Recognition of a mixed nonpolar and charged site on a response regulator domain

A helical surface that mixes hydrocarbon with charge poses two problems at once: a binder must cover the nonpolar side chains while leaving the polar groups with partners or with access to water. The target here, a response regulatory domain-containing protein from Pseudomonadota, presented such a surface to a 65-residue minibinder. Nothing was measured in a binding experiment, and all structures and outcomes come from a predictive model.

Target sequence: MPIPAFLVEDSAVIRKNLIPTLAELAGVSVIAFAEGQADALEWLRSHDGQWQLVIVDLFLKEGSGLGIIAECKQKRPLAPVVVLTNYATADMRRRCLELGADAFFDKSSQLEEFFSYCEQHFVN

Starting binder sequence: MMRELQRLFDAFKVRERRKPAYAHYDDGQIAVLFFREMKRRLRDGEARAALKRFFIAVQFGLPLN

On the target, Leu18, Leu25, Leu111 and Phe115 lay among polar residues that included Lys16, Asn17, Thr21, Glu24, Glu112 and Glu119. The binder met them with its second and third helices and a loop. Each trial altered the template, meaning the best design so far, and was judged against it.

Trial 1, F55K, was predicted to destabilize the complex severely. Phe55, on the binder's third helix, had rested against the target's Thr21, Glu24 and Leu25, and with lysine there the model could not place the binder reliably. A possible charge pair with Glu24 was apparently no substitute for a broad nonpolar ring.

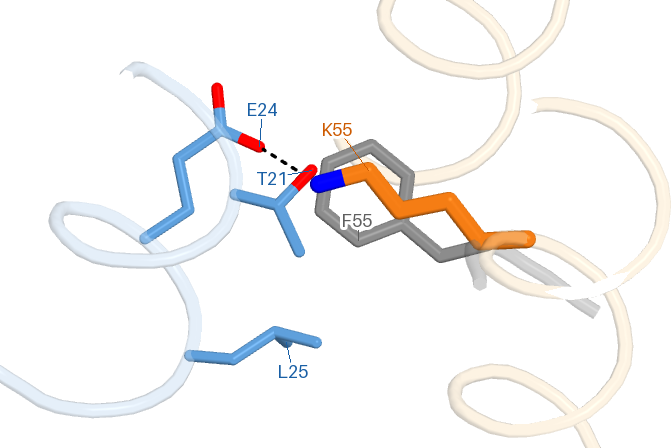
F55K beside the target's Thr21, Glu24 and Leu25, with the old side chain in gray, the new one in orange and target residues in blue. Here and below, any dashes link polar atoms that lie close in one sampled model; some don't hold up in repeat predictions, and the text doesn't count them.

Trial 2 combined F35N with R53V and scored far below the template. Phe35, on the binder's second helix, had covered the target's Glu24 and Leu25, while Arg53, on the third, had lain against Glu112. No dependable binding mode emerged. Both replacements were smaller and may have left target surface uncovered, but their effects could not be separated.

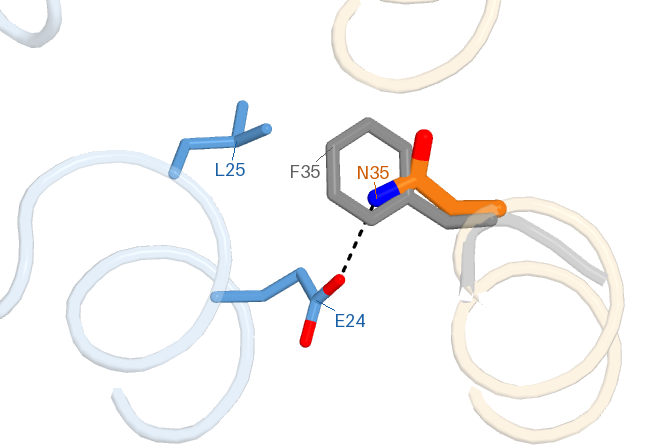
F35N with the target's Glu24 and Leu25.

In trial 3, D26N was inferior by the score. Asp26, in the binder's loop, had formed a salt bridge with the target's Lys16, which asparagine only grazed. Because the two side chains are nearly the same size, the loss most likely reflected the missing negative charge.

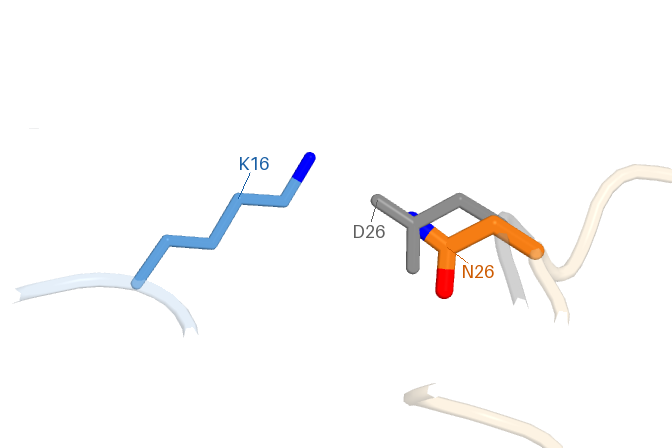
D26N with the target's Lys16.

F35D and R53K, made together in trial 4, scored far below the template. Aspartate at binder position 35 gave up the target's Leu25 and brought a negative charge close to Glu24, a probable source of repulsion. Lys53 scarcely reached the target's Glu112. The binder's Lys39 gained a salt bridge to Glu24, but its Val32 and Arg36 no longer packed against that residue, and its Gln59 lost a hydrogen bond to the target's Thr21.

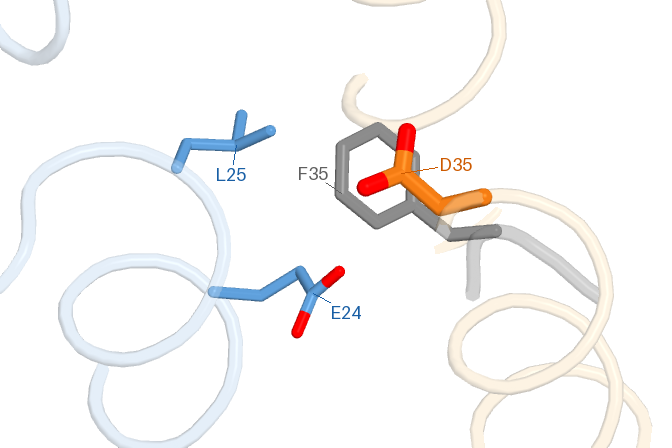
F35D with the target's Glu24 and Leu25.

Trial 5 introduced Q59L, which was predicted to destabilize the complex greatly. Gln59, on the binder's third helix, had made a hydrogen bond to the target's Thr21 and a backbone hydrogen bond with Asn17. Leucine kept only the latter. Its branched side chain may have fitted poorly here, offering no new packing in return for the lost polar contact.

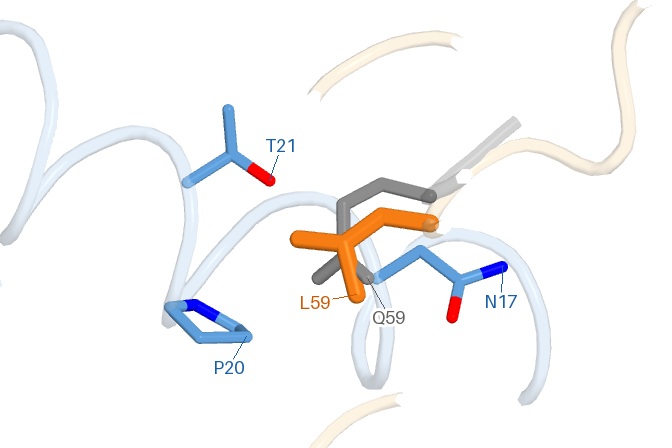
Q59L with the target's Asn17, Pro20 and Thr21.

The pair F35Y and I56L, in trial 6, was inferior by the score. The binder's Tyr35 covered the target's Glu24 and Leu25 as phenylalanine had. Ile56, on the binder's third helix, had touched the target's Leu25, Leu111, Glu112 and Phe115, and leucine kept all but Leu111. Moving the branch point of the side chain may have loosened the fit, although a cost from the tyrosine hydroxyl could not be excluded.

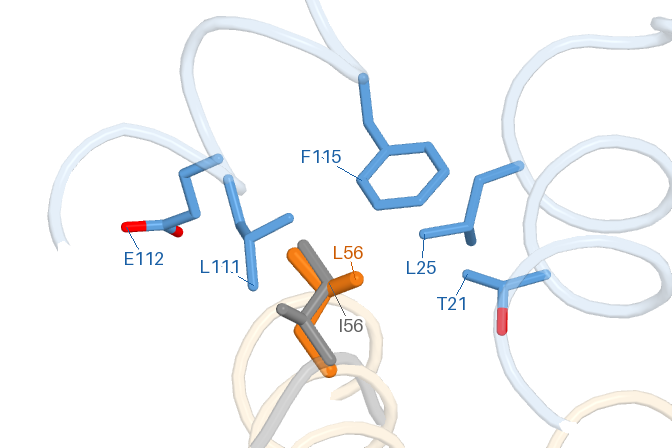
I56L with the target's Thr21, Leu25, Leu111, Glu112 and Phe115.

Trial 7 joined R36V to I56L and scored far below the template, leaving the binder's position uncertain. Arg36, on the binder's second helix, had both lain along the target's Glu24 and paired with its charge, and a short, neutral valine cannot form such a bridge. Since I56L had been part of a milder loss in trial 6, suspicion fell on R36V, though it was not tested alone.

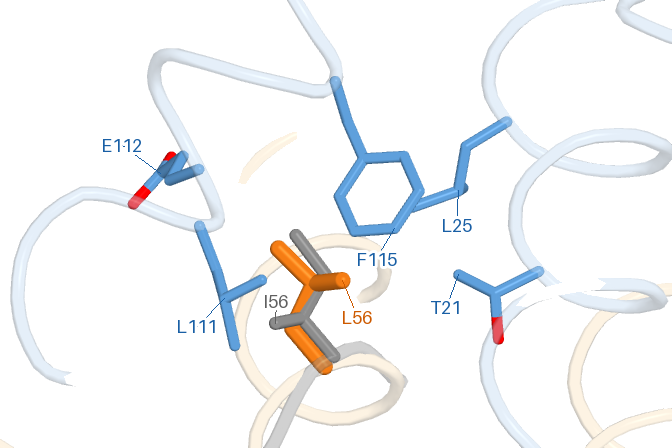
I56L with the target's Thr21, Leu25, Leu111, Glu112 and Phe115.

In trial 8, F55Y was predicted to destabilize the complex severely. The snug fit of the binder's Phe55 against the target's Thr21, Glu24 and Leu25 gave way to no convincing arrangement. Tyrosine adds only a hydroxyl, which may have lacked room or a hydrogen-bonding partner. Together with F55K, this suggested that the position suited a wholly nonpolar side chain.

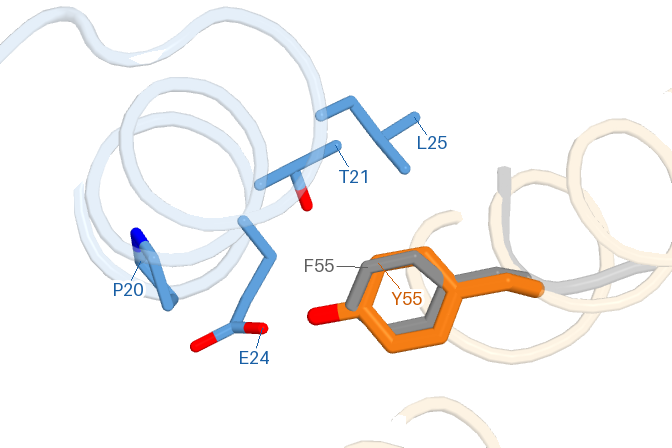
F55Y with the target's Pro20, Thr21, Glu24 and Leu25.

Trial 9, V32K with F60G, was far inferior by the score. The binder's Val32 had touched the target's Glu24, and its Phe60 had spanned Asn17, Leu18, Thr21, Leu111 and Phe115. The model found no trustworthy docking for the variant. Glycine removes the whole ring and also favors helices poorly, making it the likelier cause, but the lysine may have contributed.

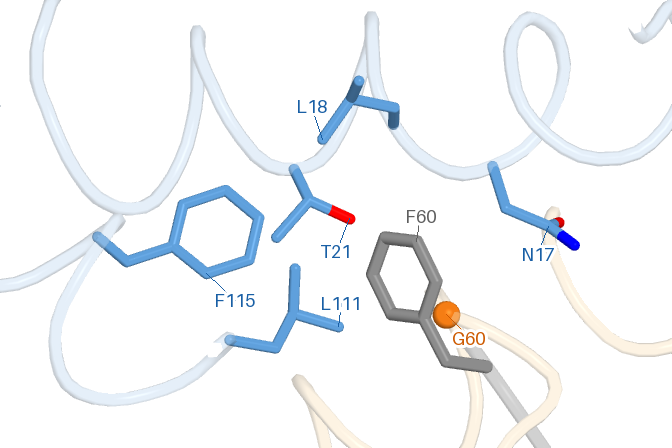
F60G with the target's Asn17, Leu18, Thr21, Leu111 and Phe115.

Trial 10 introduced Q29E, which was predicted to stabilize the complex. Gln29, on the binder's second helix, had made no consistent contact with the target, whereas glutamate formed a salt bridge with Lys16. As at binder position 26, an acid seemed to suit this lysine better than the corresponding amide. The variant became the template.

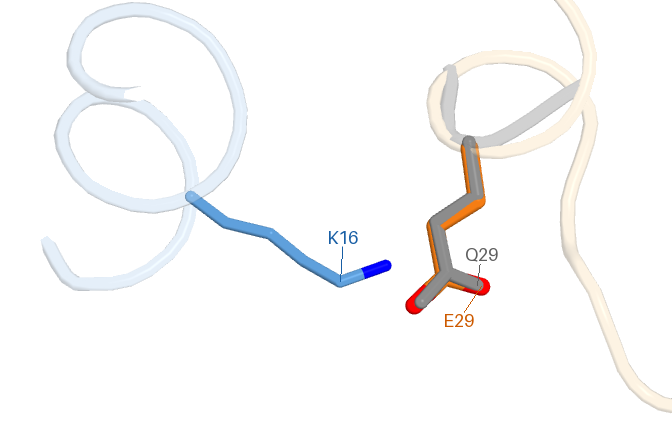
Q29E with the target's Lys16.

D26T and R53K, in trial 11, scored below the new template. Threonine at binder position 26 lost the salt bridge and only brushed the target's Lys16, while Lys53 retained the contact with Glu112 that arginine had made. The resemblance to D26N pointed to the missing carboxylate, and suggested that the binder's Glu29 had not made Asp26 redundant.

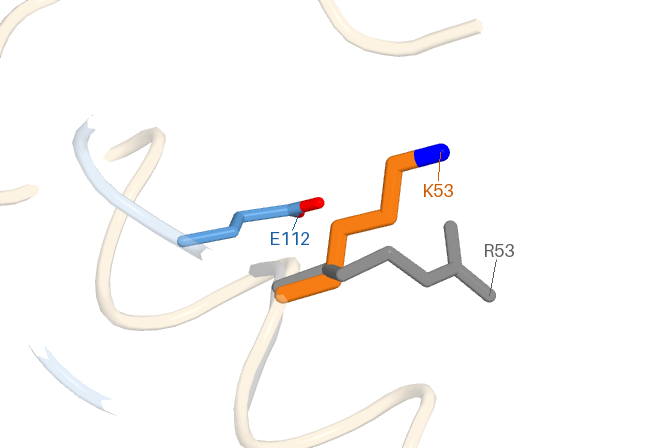
R53K with the target's Glu112.

In trial 12, G28S with Q59M was superior by the score. Gly28, on the binder's second helix, had lacked a steady contact, and serine now made hydrogen bonds to the target's Lys16 and Asn17. The binder's Met59 lost glutamine's bond to Thr21, but kept the backbone bond with Asn17 and also packed against that residue. The binder's Glu29 exchanged its salt bridge to Lys16 for a packing contact.

The bond to the target's Thr21 was therefore dispensable in this setting, and flexible, unbranched methionine may have fitted where leucine had not. Neither change could be credited alone, and both joined Q29E in the template.

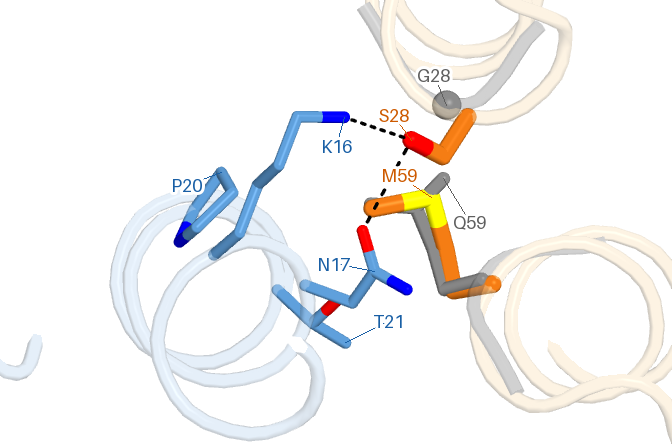
Q59M and G28S with the target's Lys16, Asn17, Pro20 and Thr21.

Trial 13 combined S28Y with F60V and was predicted to destabilize the complex greatly. The binder's Ser28 had bonded to the target's Lys16 and Asn17, and its Phe60 had covered the patch around Leu18, Leu111 and Phe115, but the variant could not be positioned with any certainty. Tyrosine may have crowded the first site, and valine may have been too small for the second.

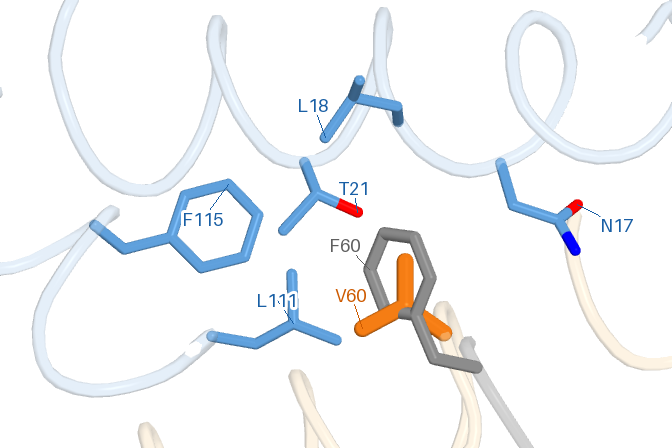
F60V with the target's Asn17, Leu18, Thr21, Leu111 and Phe115.

S28N and V32I, in trial 14, were together far inferior by the score. The binder's Asn28 kept a hydrogen bond to the target's Asn17 but lost the one to Lys16, and its Ile32 lay against Pro20 where valine had touched Glu24. Two larger side chains, one helical turn apart, may have disturbed the seating of the second helix, though these modest shifts did not fully explain so large a loss.

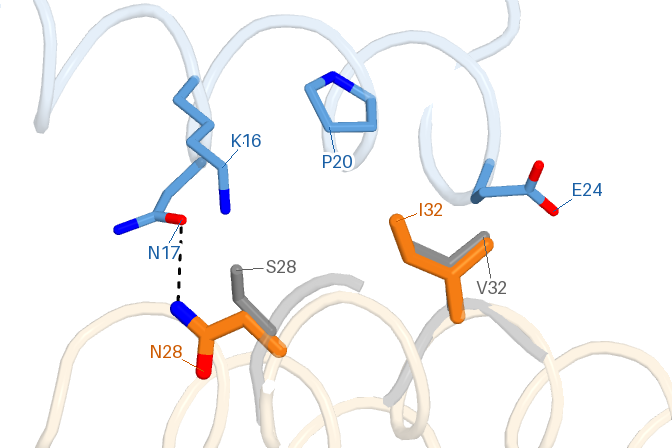
V32I and S28N with the target's Lys16, Asn17, Pro20 and Glu24.

Trial 15, R36N with M59S, scored far below the template and gave no reliable model of the complex. Asparagine lacks the charge and reach with which the binder's Arg36 had engaged the target's Glu24, and serine offers little of the surface that Met59 had laid against Asn17. Either loss could have been responsible.

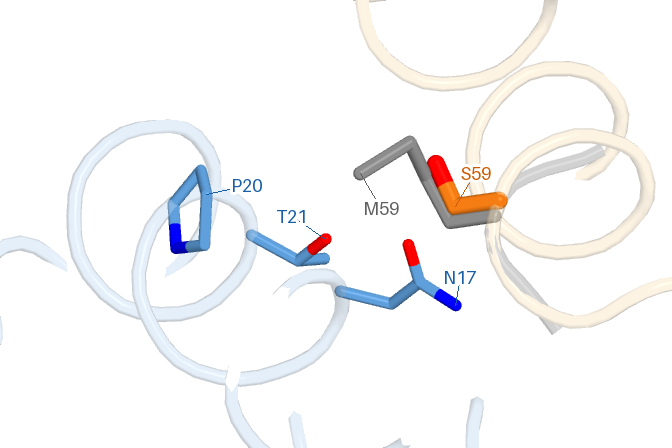
M59S with the target's Asn17, Pro20 and Thr21.

In trial 16, I56L with F60M was predicted to destabilize the complex. The binder's Leu56 again missed the target's Leu111, while its Met60 retained Asn17, Leu18 and Leu111 but gave up Thr21 and Phe115. New contacts from the binder's Met59 to Pro20 and from its Leu62 to Glu112 did not compensate. Methionine appeared to replace the ring only in part, although the two changes were not separated.

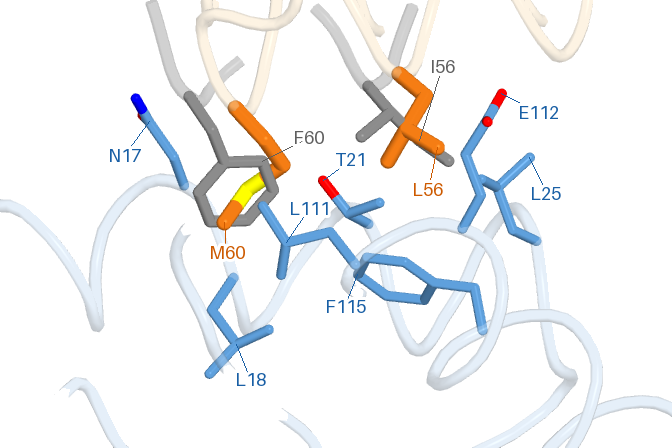
F60M and I56L with the target's Asn17, Leu18, Thr21, Leu25, Leu111, Glu112 and Phe115.

The best design overall was the template from trial 12, carrying G28S, Q29E and Q59M. It scored far above the starting binder, and its interface was predicted with confidence.

Final binder sequence: MMRELQRLFDAFKVRERRKPAYAHYDDSEIAVLFFREMKRRLRDGEARAALKRFFIAVMFGLPLN

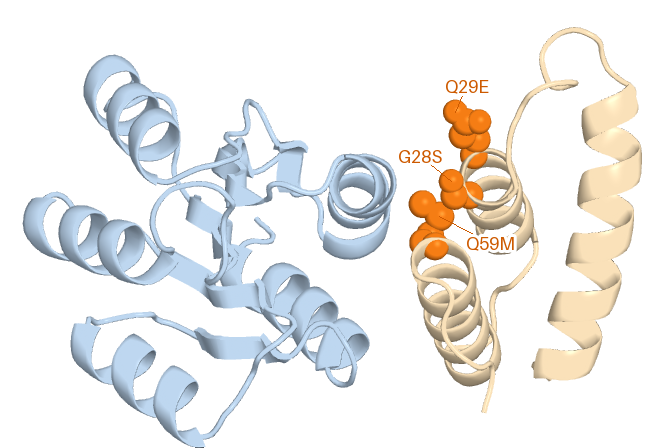
The whole final complex, with the target in pale blue, the binder in pale orange and side chains that differ from the start as orange spheres.

For this target, the predictions favor a closely fitted nonpolar center made of the binder's Phe35, Phe55, Ile56 and Phe60, covering the target's Leu18, Thr21, Leu25, Leu111 and Phe115. The evidence is most direct for Phe55, where even tyrosine was disfavored, since the other three were changed only in pairs.

Around that center, they favor acids at binder positions 26 and 29 and a small hydrogen-bonding serine at 28, all facing the target's Lys16, with the serine also reaching Asn17. Methionine at binder position 59, paired with that serine, suits Asn17, and valine at 32 and a long, basic arginine at 36 suit Glu24. The binder's Lys52, never varied, and its Arg53 complete the edge at the target's Glu119 and Glu112. The predictions argue against neutralizing Asp26, placing leucine at 59 or making position 55 polar and, less directly, against shrinking the aromatic side chains, enlarging Ser28, shortening Arg36 or bringing an acid near the target's Glu24.